Designing a helical minibinder against a Cellulomonas DUF3892 protein

The starting design is a helical minibinder of 88 residues that rests mainly by its first and third helices against the loops and strands of its target, a DUF3892 domain-containing protein from Cellulomonas. All the structures and binding outcomes here come from computation, not measurement.

Target sequence: MSIRITHIRLSDGIRDHEHITDVRWTSREDHGEGVSSSAAVVKWIDKEGGRAFVGSNGTEQRVTTVHPAFGTAHLRTCADGSWTDNLLALDEF

Starting design: SEERQEEAERAVREMDRLSHQVARRLMREIRRLGGGDIRRHRRRLRRVFEEAMREALEEFAREMPRHRDVLRDFRRQLEEFSRRMFGR

The predicted pose of the binder on its target:
């Protein structure tokens, strides 16, 4: 199962990856929709092999998890071997 | 591409591994000093952290030469922690 993240919710209005609290998503297989916490998505990717993306049609960027020793586990996007900020570019909900 | 995405994921996992290696070296030194009074030994603990940080960043750069953006974020993460923990 895989999802496309379409919207983010930020704590305290701070636009950075560690302040993303929730994401709104659609299933790429059946187009169902949902909202999940960032932590739940991190766990789903790590523990259940979930796949998440931002964007569409050849510009999709895969979401990966980051587990810094000195910070909060969070989600980020990568494209062509580089970090991107495409999660932070999403609309809030 | 899938190949590039997998390389990026490997770089992220290596950054995470090395950051935990730095944390373990710092915690070992704190334990050697008899506990968690970081302020009393701030200069020494900063030196231990900075040495571990330098070694981790060098190792990452050697292993992941094509991932300079991940390296930059890794360095920023470590420098920010140093400012919060040891000042300046």
């Amino acid at each position: 199962m895989s999802i496309r993240i379409t919207h983010i919710r930020l704590s305290d209005g701070i636009r950075d990856h560690e302040h993303i609290t929730d994401v709104r998503w659609t299933s790429r297989e059946d187009h169902g929709e949902g909202v999940s916490s960032s932590a739940a998505v991190v766990k789903w990717i790590d523990k259940e092999g979930g796949r998440a993306f931002v964007g569409s049609n050849g510009t999709e960027q895969r979401v990966t998890t980051v587990h810094p020793a000195f910070g909060t586990a969070h989600l980020r996007t990568c494209a062509d071997g580089s970090w991107t900020d495409n999660l932070l570019a999403l609309d809030e909900f | 591409s899938e190949e590039r995405q997998e390389e990026a994921e490997r770089a992220v996992r290596e950054m995470d591994r090395l950051s935990h290696q730095v944390a373990r070296r710092l915690m070992r030194e704190i334990r050697r000093l008899g506990g968690g009074d970081i302020r009393r030994h701030r200069r020494r603990l900063r030196r231990v952290f900075e040495e571990a940080m330098r070694e981790a960043l060098e190792e990452f750069a050697r292993e992941m030469p094509r991932h300079r953006d991940v390296l930059r974020d890794f360095r920023r993460q470590l420098e920010e922690f140093s400012r919060r923990m040891f000042g300046r």

Helix 1 runs from the target's Arg62 and Cys78 to its loop of His67, Pro68, Ala69 and Phe70. Helix 3 lies against target Ser82 and Trp83, and side chains from all three helices surround target Phe70. Each mutant is made from the working design, the best so far, and compared with it. Edited residues are always the binder's.

We begin with Asp69→Glu, in helix 3, where the aspartate rests against target Ser82. This variant shows reduced predicted binding and is not kept. The model cannot place it reliably on the target. The charge is unchanged, so the extra length of glutamate is the likely problem.

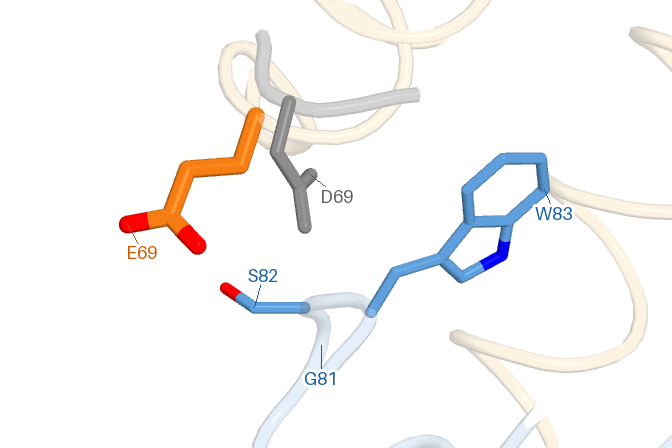
Asp69→Glu beside target Gly81, Ser82 and Trp83, with the old side chain gray, the new one orange and the target's residues blue. In every panel, a dashed line is a polar contact in that particular model; the text counts only contacts that most of the models share.

Gln5→Leu changes a helix 1 residue that lies against target Arg62 and hydrogen bonds to the backbone of target Arg62 and Cys78. Following this edit, predicted binding is reduced, and the working design stays. No dependable complex emerges. Leucine is close to glutamine in size but has no polar group, so it presumably leaves those backbone groups without a partner.

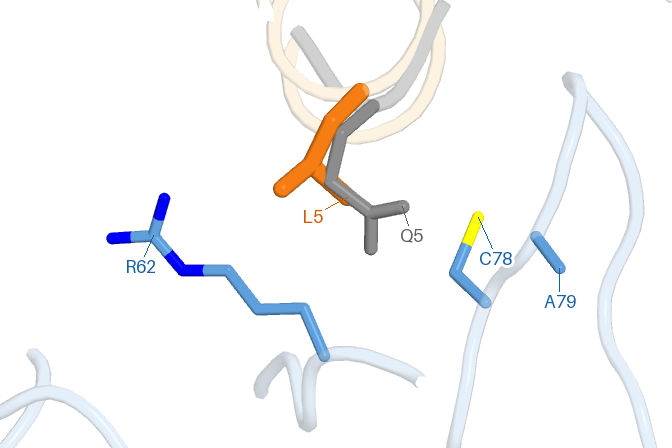
Gln5→Leu near target Arg62, Cys78 and Ala79.

Gln5→Lys replaces the same hydrogen-bonding glutamine with a charged residue. Carrying it, the design is predicted to be a weaker binder, so glutamine remains. The placement is again uncertain. An amide both donates and accepts hydrogen bonds, while lysine only donates, and both replacements may fail for lack of that amide. Lysine also brings positive charge toward target Arg62.

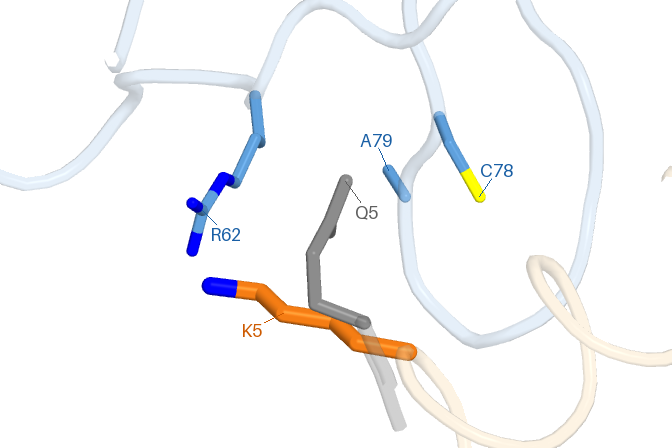
Gln5→Lys near target Arg62, Cys78 and Ala79.

Val70→Ala shortens a helix 3 side chain that touches target Trp83. The variant shows reduced binding in the prediction and is set aside. It has no well-defined position on the target. Removing valine's methyl groups probably takes away nonpolar cover from the indole ring.

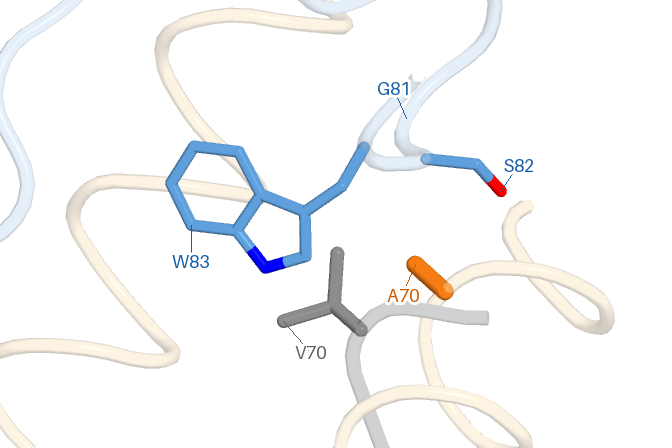
Val70→Ala beside target Gly81, Ser82 and Trp83.

Gln77→Met alters a helix 3 residue that only grazes target Pro68, Ala69 and Phe70. Following the edit, modelled binding is reduced, and it is dropped. The complex is too uncertain to read, and glutamine's faint contacts do not explain the loss.

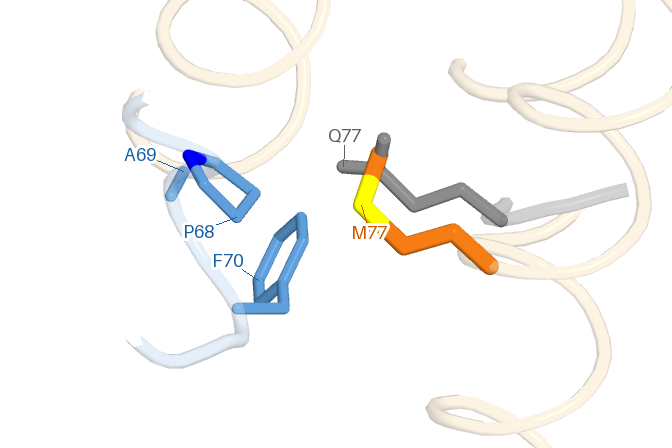
Gln77→Met near target Pro68, Ala69 and Phe70.

Ser19→Ile replaces a helix 1 serine that hydrogen bonds to the backbone of target Ala69. Carrying isoleucine, the design is expected to bind more weakly, so serine stays. The model settles on no trustworthy arrangement. A branched hydrocarbon cannot make that bond and may crowd the loop.

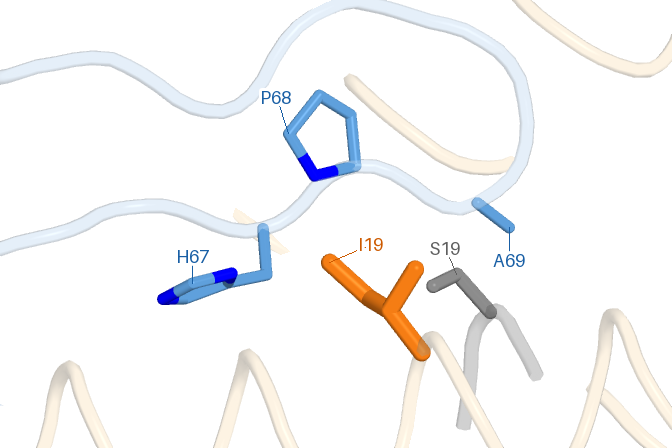
Ser19→Ile beside target His67, Pro68 and Ala69.

Phe81→Val exchanges a helix 3 ring that leans on target Phe70 for a small branched side chain. The variant shows essentially unchanged predicted binding and is not adopted. Valine still reaches target Phe70, although binder Leu78 loses contact with that ring and binder Glu9 loses its salt bridge to target Arg62. Nonpolar contact seems sufficient here, even without an aromatic ring.

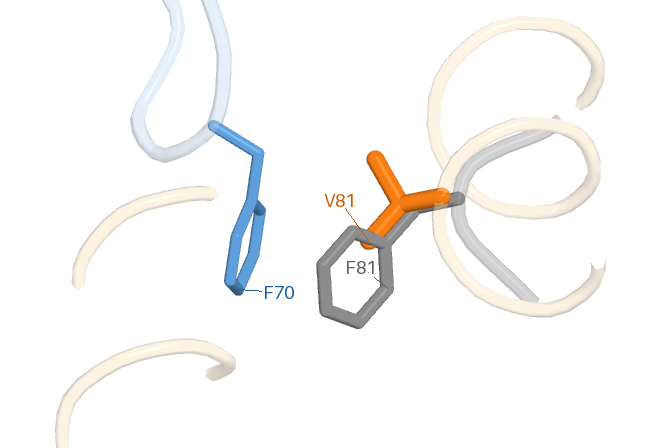
Phe81→Val next to target Phe70.

Ala8→Phe enlarges a helix 1 residue whose methyl group touches target Cys78. Following this edit, predicted binding is greatly enhanced, and the mutant becomes the working design. The ring keeps the contact with Cys78 and extends to target Gly81, Ser82 and Trp83. It probably fills space that alanine left empty, burying nonpolar surface against the loop. The gain comes even though binder Glu9 loses its salt bridge, binder Val12 leaves target Val66, and binder Arg76 approaches the like-charged Arg76 of the target.

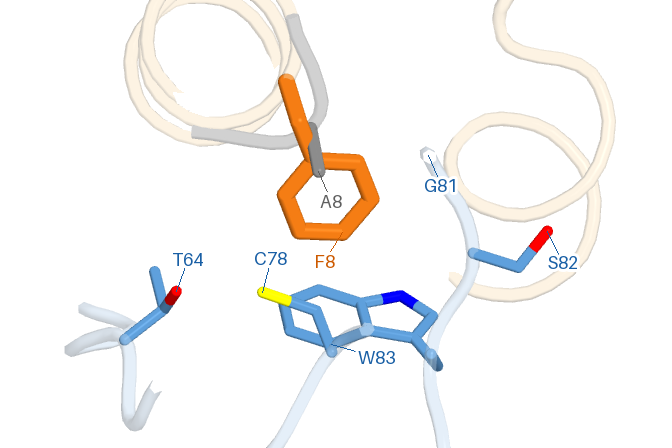
Ala8→Phe among target Thr64, Cys78, Gly81, Ser82 and Trp83.

Arg25→Glu reverses a charge in helix 1 at a position with no lasting target contact. Carrying it, the design is predicted to be a stronger binder, and the edit joins Phe8 in the working design. Glutamate makes no steady contact either, so the interface does not explain the gain. One possibility is that it eases repulsion in an arginine-rich part of the binder.

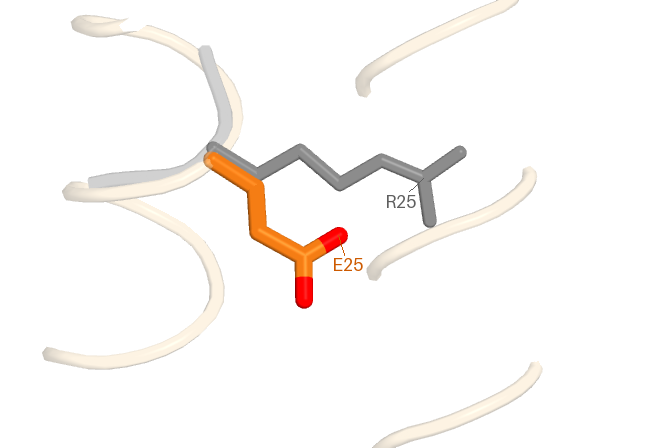
Arg25→Glu, with no target residue close enough to be drawn.

The next mutant combines Phe8→Thr, Glu9→Tyr and Ala23→Val in helix 1. Phe8 spans target Cys78 and the Gly81 to Trp83 loop, Glu9 brushes target Arg62 and Thr64, and Ala23 touches target Phe70. This variant shows greatly reduced predicted binding and is discarded. It cannot be placed with confidence. Losing the ring at position 8 is a natural suspect, but the edits cannot be judged separately.

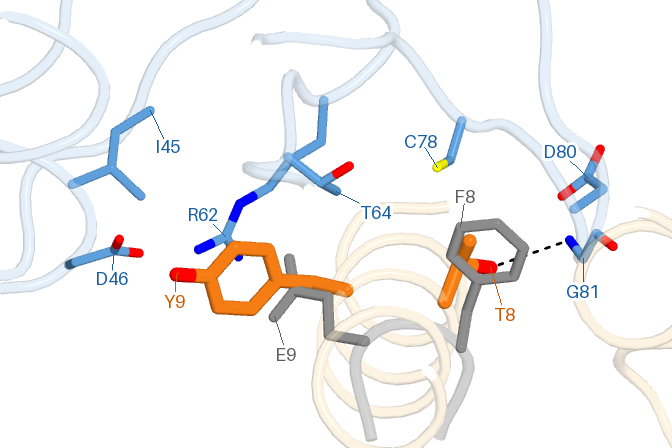
Phe8→Thr and Glu9→Tyr, with nearby target residues including Arg62, Thr64, Cys78 and Gly81.

Phe74→Leu changes a helix 3 residue that has no steady partner on the target. Following the edit, computed binding is about the same, and the working design stands. Leucine also stays clear of the target. Elsewhere, binder Glu9 regains its salt bridge, binder His20 bonds to the backbone of target His67, binder Asp73 trades packing against target Trp83 for a hydrogen bond, and binder Asp69 leaves target Ser82. These shifts apparently balance out.

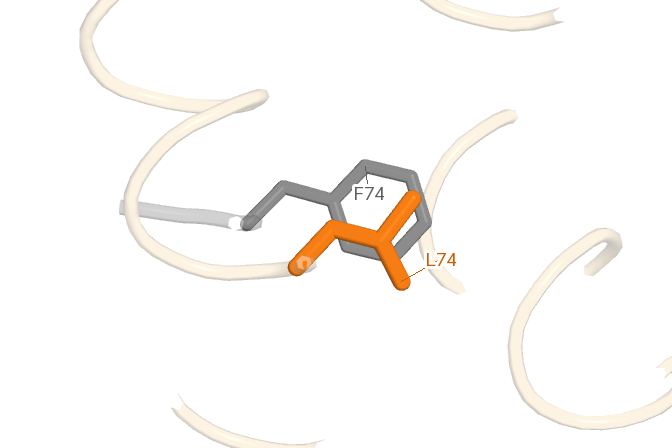
Phe74→Leu, with no target residue near enough to be shown.

Now Asp73→Glu, Phe74→Leu and Arg84→Glu are made together in helix 3. Asp73 forms a salt bridge with target Arg76 and lies against target Trp83, Phe74 has no steady contact, and Arg84 by now only skims target Phe70. Carrying all three, the design is expected to bind more strongly, and it becomes the working design. Glu73 keeps both of aspartate's interactions, Leu74 and Glu84 make no lasting contact, and binder Met15 now meets target Trp83. Leu74 alone made little difference, which points toward one or both glutamates, or the combination, without singling out any edit.

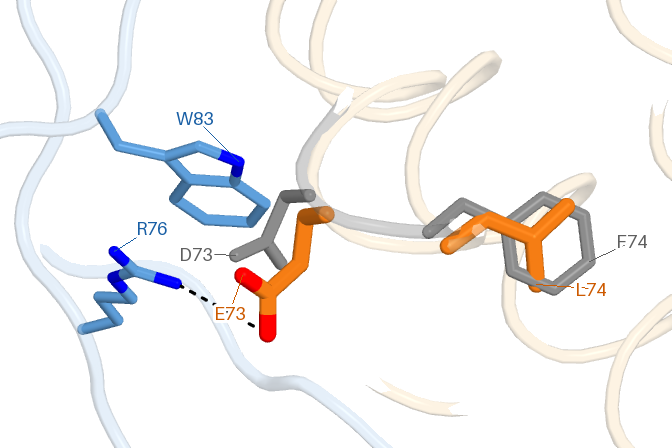
Asp73→Glu and Phe74→Leu, shown with target Arg76 and Trp83.

Asp69→His returns to an aspartate that now lies against target Ser82 and Trp83 and hydrogen bonds with Trp83, using backbone groups on both sides. The variant shows reduced predicted binding and is not kept. Histidine still touches Trp83 but loses the hydrogen bonds and the Ser82 contact. Binder Arg4 gains contact with target Gly81, and binder Val70 with target Trp83, evidently without making up the loss. As with glutamate, a larger residue seems to fit this loop less well.

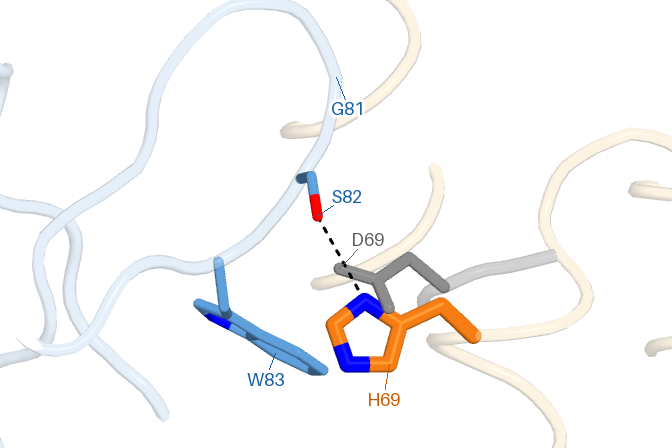
Asp69→His beside target Gly81, Ser82 and Trp83.

Arg4→His, Phe8→His and Ser19→Glu come together in helix 1. Arg4 rests on target Asp80, Phe8 covers target Cys78 and the Trp83 loop, and Ser19 bonds to the backbone of target Ala69. Following these edits, predicted binding is sharply reduced, and none is retained. His4 hardly reaches its neighbors, but His8 touches the same residues as phenylalanine and Glu19 keeps a bond to Ala69. Binder Gln5 and Asp69 lose packing, while binder Val70 and Gln77 gain some. Burying more polar groups may be costly even when contacts survive, though no single edit can be blamed.

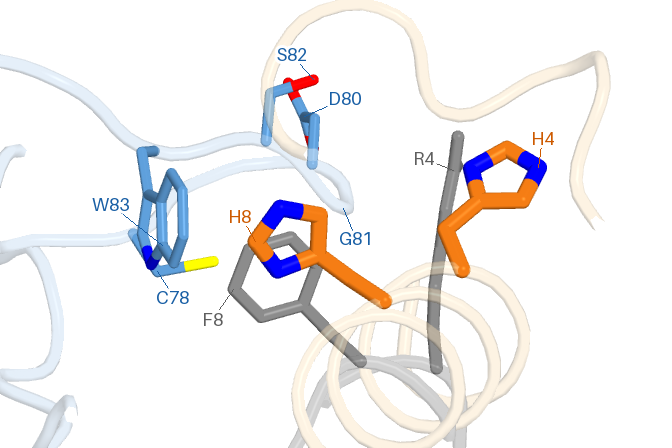
Phe8→His and Arg4→His near target Cys78, Asp80, Gly81, Ser82 and Trp83.

Another mutant joins Asp16→Asn, His20→Val and Glu73→Val. Asp16 lies against target His67 and bonds to its backbone, His20 touches target Ala69, and Glu73 contacts target Arg76 and Trp83. Carrying these edits, the design is predicted to be a far weaker binder and is set aside. No reliable complex forms in the model. Valine cannot make the salt bridge to Arg76, and the other edits may disturb the hold on the His67 loop, but their shares are unknown.

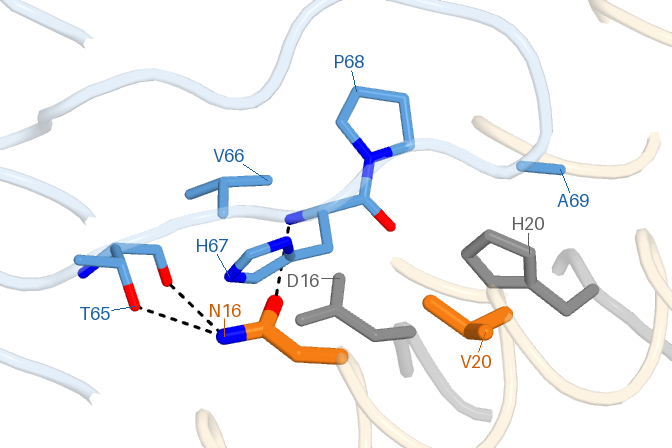
Asp16→Asn and His20→Val along target Thr65 to Ala69.

Asp69→Lys puts a long, positive side chain in place of the aspartate that fits against target Ser82 and Trp83. This variant shows reduced modelled binding, so aspartate remains. Lysine hydrogen bonds to Ser82 but gives up the interactions with Trp83, which binder Val70 now touches. Acidic, aromatic and basic replacements have all fared worse, suggesting that aspartate's short reach matters and that charge alone is not enough.

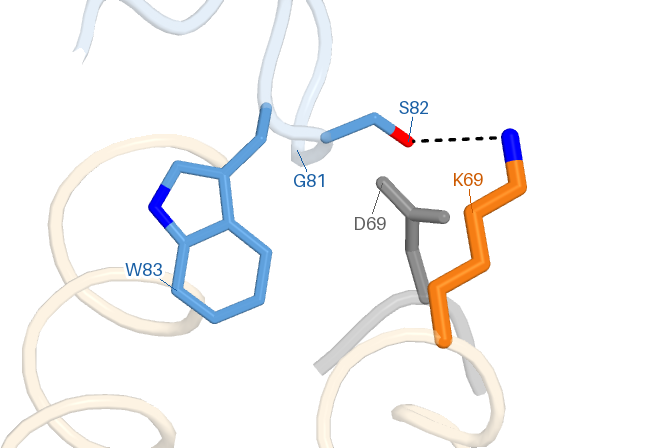
Asp69→Lys beside target Gly81, Ser82 and Trp83.

Arg4→Asn, Ala23→Phe and Val70→Ile are tried together. Arg4 touches target Asp80, Ala23 touches target Phe70, and Val70 has only glancing contact with target Trp83. Following the edits, predicted binding is greatly reduced, and the working design is kept. Phe23 reaches target Ala69 and Phe70, and Ile70 sits against Trp83, but Asn4 has no steady partner and binder Asp69 leaves target Ser82. The added bulk may shift the binder, or the arginine may be missed; this mutant cannot tell us which.

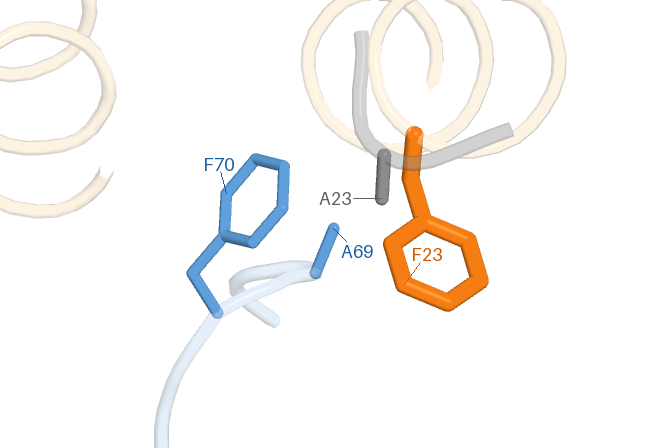
Ala23→Phe next to target Ala69 and Phe70.

Glu9→Gln, Gln77→Leu and Phe81→Tyr form the next set. Glu9 lightly touches target Arg62 and Thr64, Gln77 grazes target Val66 and Pro68, and Phe81 leans on target Phe70. Carrying them, the design is expected to bind far more weakly and is not adopted. Gln9 gains a hydrogen bond to Thr64, Leu77 just reaches Pro68, and Tyr81 stays on Phe70, while binder Met15 leaves target Trp83. These modest changes do not account for so large a loss.

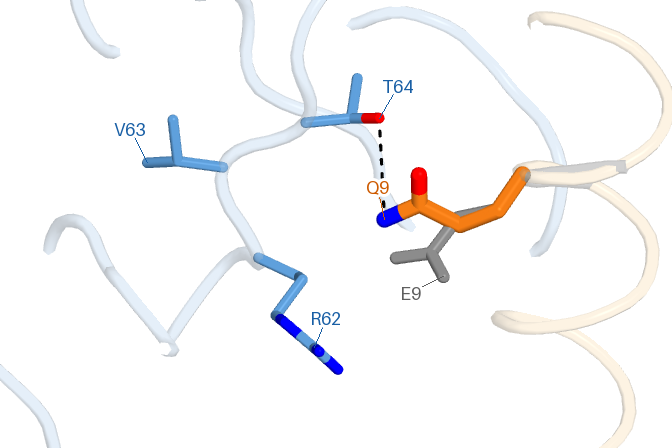
Glu9→Gln near target Arg62, Val63 and Thr64.

Ser19→Arg lengthens and charges the residue that bonds to the backbone of target Ala69. The variant shows greatly reduced predicted binding, and serine is retained. Its position on the target is unresolved. Isoleucine, arginine and, alongside other edits, glutamate have all done worse here, which fits a site with room for only a small polar group.

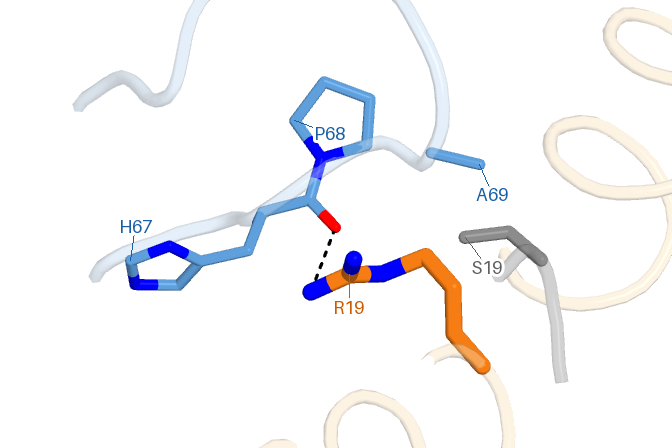
Ser19→Arg beside target His67, Pro68 and Ala69.

The best design overall carries Ala8→Phe, Arg25→Glu, Asp73→Glu, Phe74→Leu and Arg84→Glu. It is predicted to bind far better than the starting design, and its interface is modelled with confidence.

Final design: SEERQEEFERAVREMDRLSHQVARELMREIRRLGGGDIRRHRRRLRRVFEEAMREALEEFAREMPRHRDVLRELRRQLEEFSREMFGR

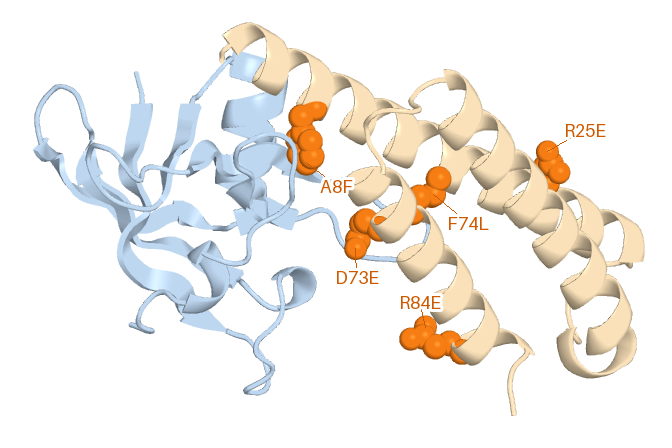
The whole final complex, with the target pale blue, the binder pale orange and the side chains that differ from the start as orange spheres.

The predictions favor a large nonpolar ring at binder position 8, covering target Cys78 and Gly81 to Trp83, with binder Val12 and Met15 also against Trp83. Target Phe70 is cradled by binder Ala23, Phe49, Leu78 and Phe81, where valine can stand in at 81. Among the binder's polar residues, they favor glutamine at 5 beside target Arg62, serine at 19 for the backbone of target Ala69, and aspartate at 69 against target Ser82 and Trp83. The best design also keeps Asp16 on target His67 and an acid at 73 for target Arg76, though neither is tested alone, and pairs its Glu2 with target Arg62. Away from the interface, glutamate is preferred to arginine at binder position 25.

The predictions discourage enlarging binder residues 19 or 69, replacing the amides at 5 or 77, and shrinking 70 to alanine. Mutants with a polar residue at 8 also fare poorly, although they carry other edits. An extra contact is no guarantee of a gain: the favored design fills the space beside target Trp83 while keeping the short polar side chains that fit the target's loops.